The starting design is a 90-residue minibinder that rests its fourth and fifth helices against a DNA-binding MarR family transcriptional regulator from Actinomycetes. All structures and outcomes described here come from computation, and none has been measured.

Target sequence: MSTSLEDAVPPRSARGDGATLLYLIKQVELAVRVRLDAVLREDGLTVAQYTALTVLERRPRLTSAQLAKNSFVRAQTMSAVTAELEERGLVFREQDPTHQRRQLLSVTPEGLAALERVLPDVRRIEEQMVSGMSGAQVVGLREALQACRSALGGGLPH

Starting binder: MSSSGTKEAAKALKGMGSPRSKLRKAVDNLDDGDDKASKEIESLLNKAMKRNKKNPRARRTFEFLLRLLKRGNKPYRENIKSYLRFLLKR

In silico complex, binder last:
Amino acid sequence: MSTSLEDAVPPRSARGDGATLLYLIKQVELAVRVRLDAVLREDGLTVAQYTALTVLERRPRLTSAQLAKNSFVRAQTMSAVTAELEERGLVFREQDPTHQRRQLLSVTPEGLAALERVLPDVRRIEEQMVSGMSGAQVVGLREALQACRSALGGGLPH
Amino acid sequence: MSSSGTKEAAKALKGMGSPRSKLRKAVDNLDDGDDKASKEIESLLNKAMKRNKKNPRARRTFEFLLRLLKRGNKPYRENIKSYLRFLLKR
């Protein structure tokens, strides 16, 4: 019920640019996703598949649940994602020696190579995103986003 | 069904004979900054590549592994160690 300026929400216009930080983050995320999807299409990867590969690149031997949490997708979605990645030889699965029913996912060299192939175009998206910022602003943005992720219990650092 | 390089790389490593145990030891000793284990792995993978000229998927997989070893950062070493251990169990 609150629309008051005295709340923690900054003074705003009716335009989306003056909205909450949550709205701005969503706008940036959607704009990045559109561009990322186009780049990934040449390697036949979805954004979800790419995200899972980047998580496994940073830390192998994750359960599907751990991978889903760190990729910000539901467990059912991650199950389909990993099945496709395994079929394509981009990830592999092994039984956890300490828990017979638990399987651990890791990225293959071919999966890592797929990430390397898209990296220049992904880097270009990031360059465009921050093109109006100074180097100091980029460093500050990275630090702020990492702090937000940590406060919310998000995935592994990129 | 799946034509992954993993299956072909595992087959290539099974064909190594006595050097296979040497590779297993080097993989187990791979850690941050240990150039000795890394160089041993490189030597053994290069030999495996030469012996498998008619298996392009295995060779491509080994080429990628060699490139990752040269970059030397910790996440890639953990991936290489996990992957080679997986292949050597088969």
């Amino acid at each position: 019920m609150s629309t008051s300026l005295e709340d923690a929400v900054p003074p705003r216009s009716a335009r989306g640019d003056g909205a909450t930080l949550l709205y701005l983050i969503k706008q940036v995320e959607l704009a990045v996703r559109v561009r990322l999807d186009a780049v990934l299409r040449e390697d036949g990867l979805t954004v979800a598949q790419y995200t899972a590969l980047t998580v496994l690149e940073r830390r192998p031997r994750l359960t599907s649940a751990q991978l889903a949490k760190n990729s910000f997708v539901r467990a059912q979605t991650m199950s389909a994602v990993t099945a496709e990645l395994e079929e394509r030889g981009l990830v592999f699965r092994e039984q956890d020696p300490t828990h017979q029913r638990r399987q651990l996912l890791s990225v293959t060299p071919e999966g890592l190579a797929a990430l390397e192939r898209v990296l220049p175009d992904v880097r270009r998206i990031e360059e465009q995103m921050v093109s109006g910022m100074s180097g100091a602003q980029v460093v500050g943005l990275r630090e702020a986003l990492q702090a937000c992720r940590s406060a919310l219990g998000g995935g592994l650092p990129h | 069904m799946s034509s992954s390089g993993t299956k072909e790389a595992a087959k290539a490593l099974k064909g190594m004979g006595s050097p296979r145990s040497k590779l297993r030891k080097a993989v187990d000793n791979l850690d941050d900054g240990d150039d000795k284990a890394s160089k041993e792995i490189e030597s053994l993978l290069n030999k495996a590549m030469k012996r498998n000229k008619k298996n392009p998927r295995a060779r491509r997989t080994f080429e990628f592994l060699l490139r990752l070893l040269k970059r030397g950062n910790k996440p890639y070493r953990e991936n290489i160690k996990s992957y080679l251990r997986f292949l050597l169990k088969r």

On the binder's helix 4, Phe64, Leu65 and Leu68 cover the target's Pro109, Leu112 and Ala113, while Arg71 forms a salt bridge with target Glu116. On helix 5, Tyr76 and Asn79 hydrogen-bond to target Glu57, Pro75 meets target Arg58, and Glu78 meets target Pro60. Further along, Tyr83 and Phe86 both lie against the target's Phe92. Each mutant is compared with the template, meaning the best design so far, and every replacement is in the binder.

What do F64A, Y76E and N79L do together? Predicted binding stays about level. Ala64 keeps target Pro109 but gives up Ala113, Glu76 brings a negative charge near target Glu116, and Leu79 retains contact with target Val107 and Leu112. Both hydrogen bonds to target Glu57 disappear. The binder shifts, which may compensate, though the contacts do not explain why these losses cost so little.

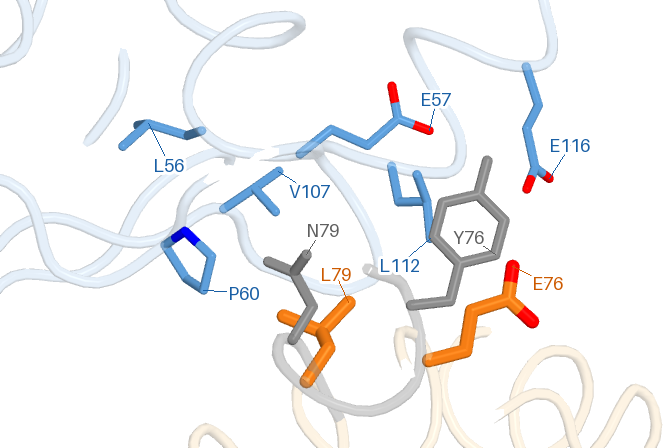
N79L and Y76E near target Glu57, Val107, Leu112 and Glu116, with old side chains in gray, new ones in orange and target residues in blue. In every panel, a dashed line is a polar contact in that particular model; the text goes by what most predictions agree on, which may be fewer bonds.

How does N79Y fare alone? It is a poorer predicted binder. Tyr79 hydrogen-bonds to the backbone of target Val107 instead of Glu57, and the pose moves. Binder Gly5 and Thr6 gain hydrogen bonds to target Glu110, but helix 4 loses contacts with target Pro109, Leu112 and Ala113. The large ring probably dislodges more useful packing than the new bonds can repay.

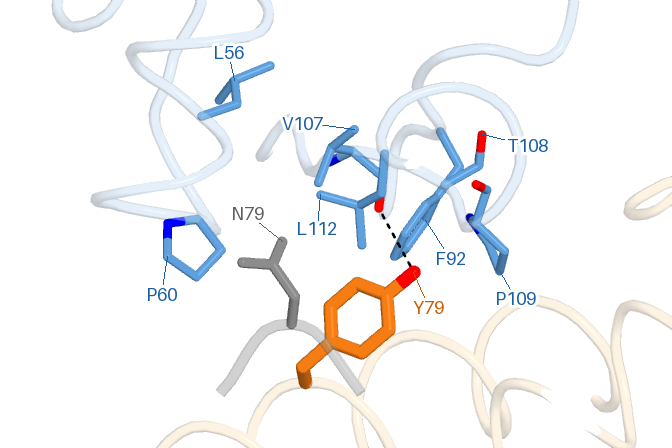
N79Y among target Pro60, Val107 and Leu112.

Can isoleucine stand in for phenylalanine, as in F86I? The replacement is predicted to diminish binding sharply. Ile86, on helix 5, touches the same target strand residues, Phe92 and Glu94, so the contacts alone do not account for the drop. A flat aromatic ring may fit this surface in a way that a branched aliphatic group cannot.

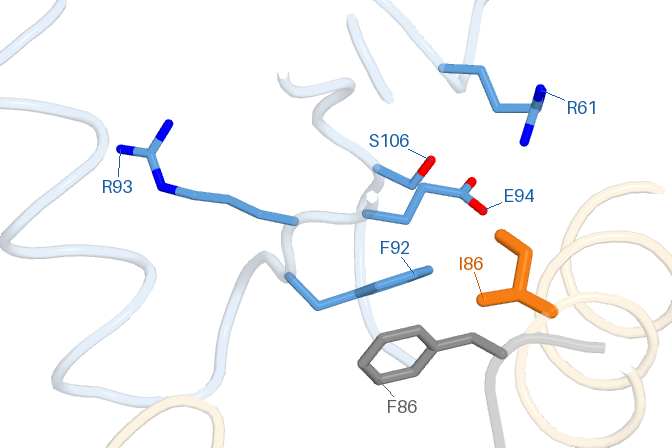
F86I beside target Phe92 and Glu94.

What about S2N, in the binder's opening loop? It makes no real difference in silico. Ser2 only brushes target Glu86 and Glu87, whereas Asn2 settles against target Arg88 and Gly89. Contacts made by a probably flexible chain end seem to count for little.

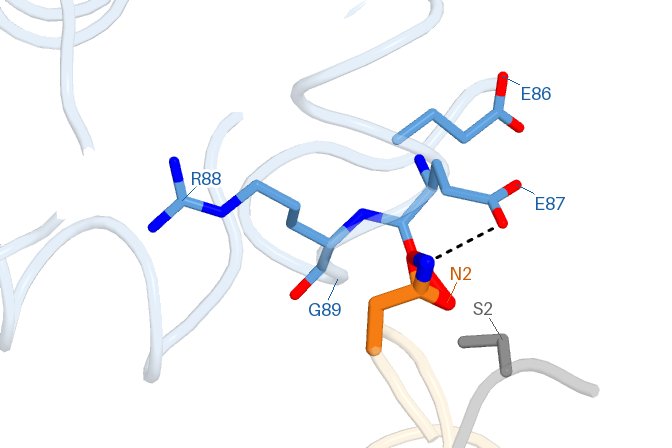
S2N near target Glu86, Glu87, Arg88 and Gly89, with the old binder overlaid on the new pose.

What follows when R71Y removes a positive charge from helix 4? The mutant performs much like the template in silico. The salt bridge to target Glu116 goes, Tyr71 finds no lasting partner, and binder Asn79 slips off target Leu112. The bridge may be worth little because water competes well for charges at an interface's edge.

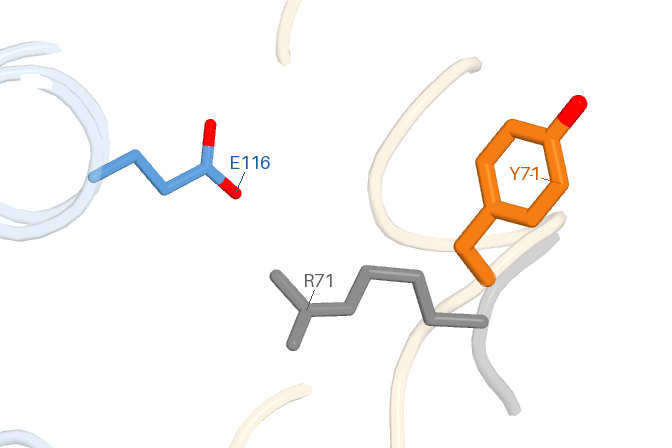
R71Y and target Glu116.

How do T6L, L68N and S82Y work in combination? They are expected to hurt badly, and the binder no longer has a reliable modelled position. In the template, Thr6 and Ser82 only graze the target, while Leu68 sits against its Leu112. Putting a polar amide at that hydrophobic contact is a plausible cause, but the three effects cannot be separated.

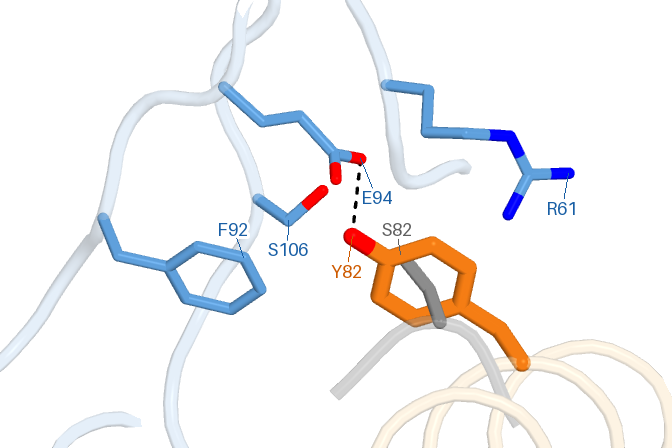
S82Y with target Arg61, Phe92, Glu94 and Ser106.

What does a larger side chain do in L65F? This mutant underperforms in silico. Phe65 meets target Pro109 just as leucine does. Binder Phe64 gains target Leu112 and Ser82 hydrogen-bonds to target Ser106, but binder Leu68 loses its hold on Leu112. The extra bulk seems to rearrange helix 4's packing without finding new surface of its own.

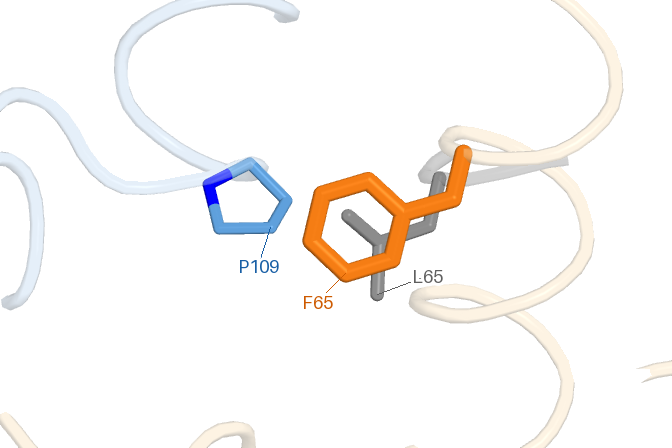
L65F against target Pro109.

Does the charge removed by E78N matter? Predicted binding is essentially unchanged. Asn78 still rests on target Pro60, which offers no charge to pair with. Elsewhere, binder Phe64 gains target Leu112 and Glu116, while Leu68 leaves target Leu112, Asn79 leaves target Pro60, and Tyr76 loses its hydrogen bond to target Glu57. These exchanges apparently balance.

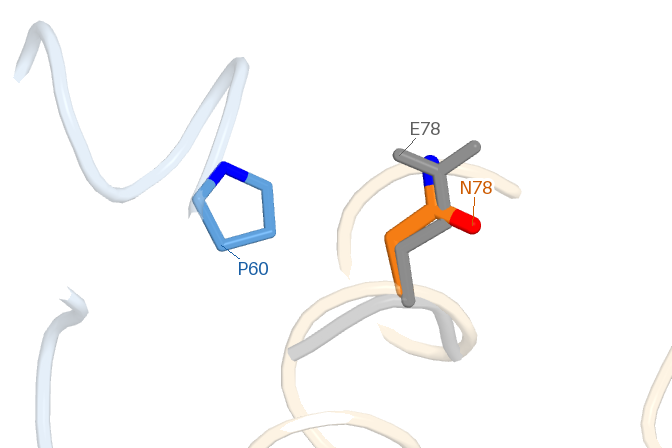
E78N next to target Pro60.

What comes of T6Y, T61V and N79I? The result is a much poorer predicted binder. Tyr6 and Val61 make only glancing contact around target Pro109 and Glu110. Ile79 lies against target Glu57, Pro60, Val107 and Leu112 but cannot donate asparagine's hydrogen bond. Since the Leu79 mutant tolerates that loss, isoleucine's branching close to the backbone, or the other replacements, may be responsible.

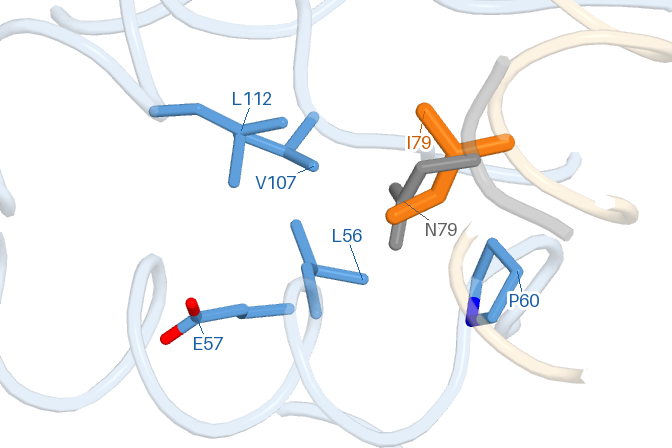
N79I among target Glu57, Pro60, Val107 and Leu112.

Where do G5A, L68I and F86A leave the design? Together they are predicted to diminish binding. Ala5 loses a faint contact with target Glu110, Ile68 leaves target Leu112 and only skims Glu116, and Ala86 keeps target Phe92 but not Glu94. Thinner packing on both main helices is a likely cause. The drop is milder than with F86I, so side-chain size at 86 is unlikely to be the whole story.

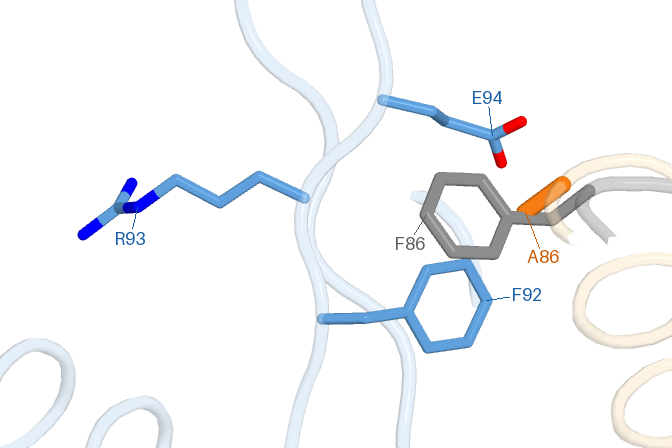
F86A facing target Phe92, Arg93 and Glu94.

What is the net effect of R67Y, E78Q and Y83F? They neither help nor hurt appreciably in silico. Tyr67 gains packing and a hydrogen bond with target Glu116, but Gln78 and binder Asn79 loosen from target Pro60, and Tyr76 loses its bond to target Glu57. Phe83 keeps all of tyrosine's contacts, with target Phe92, Thr108 and Pro109, suggesting that the ring matters more than the hydroxyl.

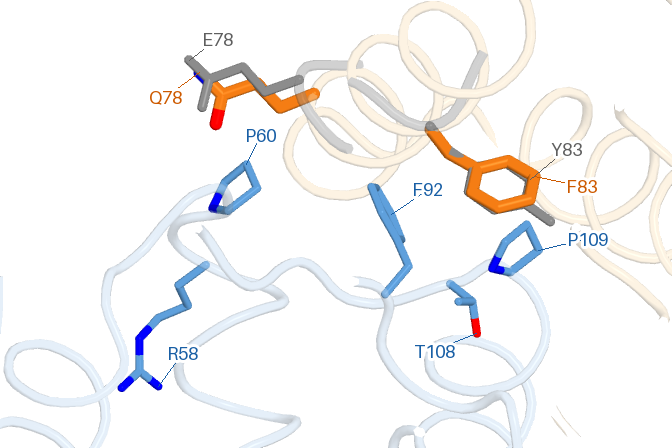
Y83F and E78Q with target Pro60, Phe92, Thr108 and Pro109.

How does the binder respond to L65E, P75L and F86Y? It underperforms severely in silico, with no dependable pose. Glu65 puts a charge where leucine covers target Pro109, Leu75 replaces the proline that meets target Arg58, and Tyr86 adds a hydroxyl to the ring lying on target Phe92. Any of these could be disruptive.

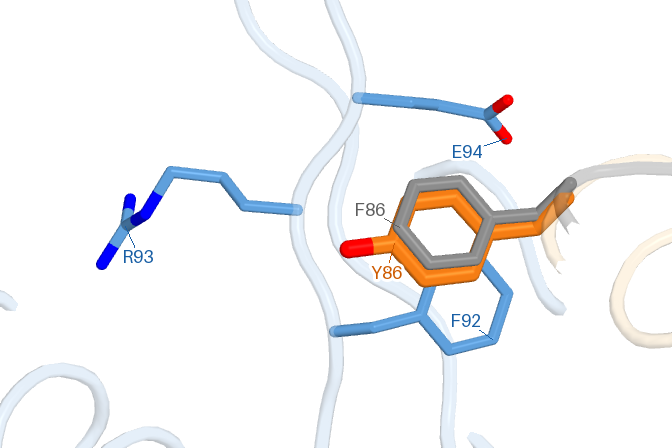
F86Y near target Phe92 and Glu94, with the mutant overlaid on the template's pose.

And F86L by itself? It is expected to hurt greatly. Leu86 still reaches target Phe92 but loses Glu94. Leucine is hydrophobic and suits a helix, so this result, together with F86I, suggests that the site favors phenylalanine's aromatic shape over hydrophobicity alone.

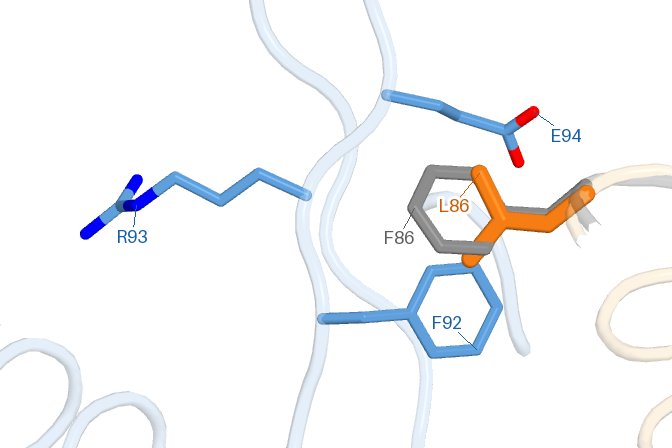
F86L alongside target Phe92 and Glu94.

What happens with R71K, Y76M and S82Y? The mutant is a better predicted binder and becomes the template, carrying all three forward. Lys71 preserves the salt bridge to target Glu116, while Met76 gives up the hydrogen bond to target Glu57. Tyr82 lies against target Pro60 and Arg61, where serine hardly reaches the surface, and binder Phe64 gains target Leu112. The added ring is an appealing explanation, though it is not tested alone.

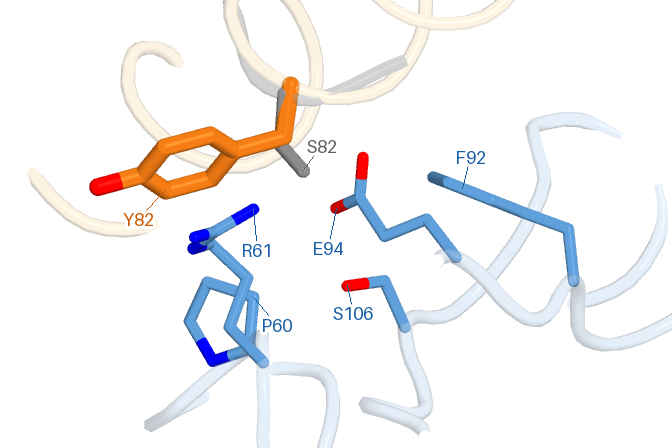
S82Y beside target Pro60 and Arg61.

How do E78Q, Y82S and F86D affect this template? They are predicted to diminish binding steeply. Gln78 moves closer to target Pro60 and binder Pro75 contacts target Arg58, but Ser82 surrenders the packing on target Pro60 and Arg61. Asp86 still touches target Phe92, now with a small charged group near the acidic target Glu94. Losing two rings from helix 5 probably outweighs the gains.

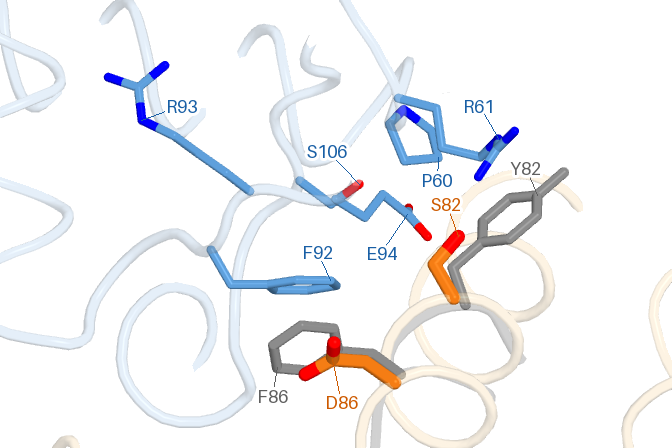
Y82S and F86D with target Pro60, Arg61, Phe92 and Glu94.

What do L68I, K71R and N79R bring? This is a far poorer predicted binder, and its placement on the target is uncertain. Arg71 simply restores the starting residue, so suspicion falls on the other two. Ile68 alters the side chain that covers target Leu112, and Arg79 puts a long, charged group where compact asparagine bonds to the backbone of target Glu57.

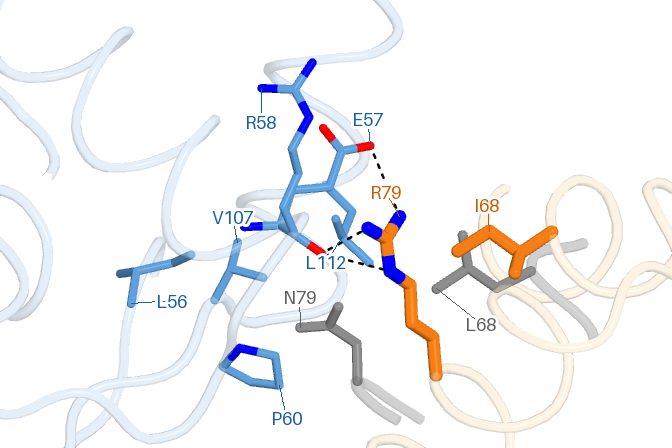
N79R and L68I near target Glu57, Pro60, Val107 and Leu112.

Does T6H, on helix 1, change anything? It is expected to hurt. Thr6 lightly touches target Thr108 and Glu110, whereas His6 has no consistent contact, and binder Leu68 picks up target Pro109. Such small differences do not readily explain the decline.

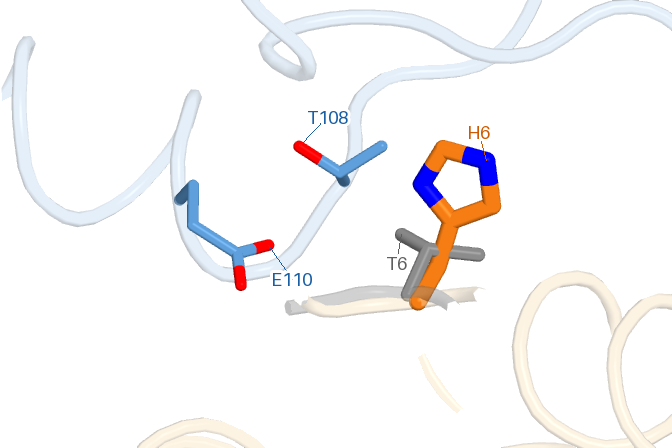
T6H near target Thr108 and Glu110.

What does L68F do on helix 4? It outperforms the template in silico and takes its place. Where leucine contacts only target Leu112, Phe68 spans Leu112, Ala113 and Glu116. Binder Phe64 meanwhile trades target Leu112 for Glu110. The broader ring probably covers this face of the target helix more completely, and as the only replacement it can take the credit.

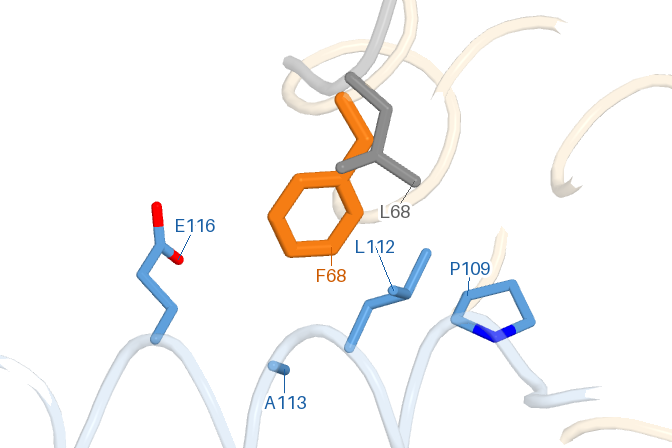
L68F against target Leu112, Ala113 and Glu116.

This mutant is the best design overall, combining L68F with R71K, Y76M and S82Y. It is a far better predicted binder than the starting design, and its interface is modelled with confidence.

Final binder: MSSSGTKEAAKALKGMGSPRSKLRKAVDNLDDGDDKASKEIESLLNKAMKRNKKNPRARRTFEFLLRFLKKGNKPMRENIKYYLRFLLKR

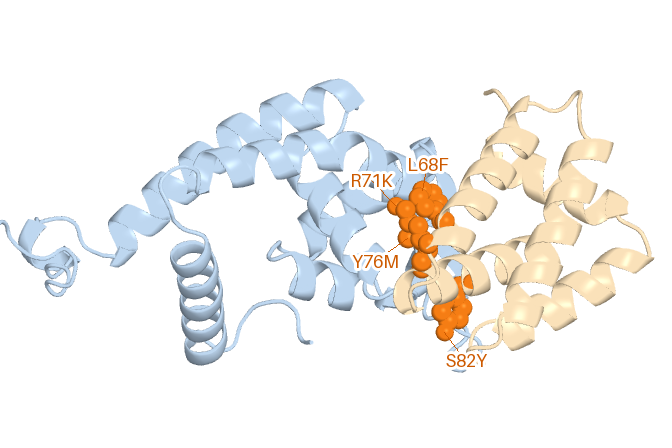
The whole final complex, with the target in pale blue, the binder in pale orange and the side chains that differ from the start as orange spheres.

The predictions favor a binder that covers two neighboring target surfaces with hydrophobic and aromatic side chains. Against the target helix running from Pro109 to Glu116, they favor phenylalanine at binder position 68 and leucine over phenylalanine at 65, accompanied by Phe64. In the final model, binder Thr61 also hydrogen-bonds to target Glu110 and Met76 rests on target Leu112. Binder Arg67 and Lys71 pair with target Glu116, although the charge at 71 appears dispensable.

Against the target's strands and nearby loops, the clearest preference is for phenylalanine at binder position 86, lying on target Phe92 and Glu94. The predictions also support a ring at 83, either tyrosine or phenylalanine, and, less certainly, tyrosine at 82 over target Pro60 and Arg61. Compact asparagine suits 79, where it bonds to the backbone of target Glu57, while binder positions 2 and 78 tolerate the polar replacements tried.

The predictions argue against aliphatic side chains at 86, tyrosine at 79 and histidine at 6. With weaker evidence, drawn only from combined replacements, they also discourage charges at 65, 79 and 86, isoleucine at 68 or 79, and asparagine at 68.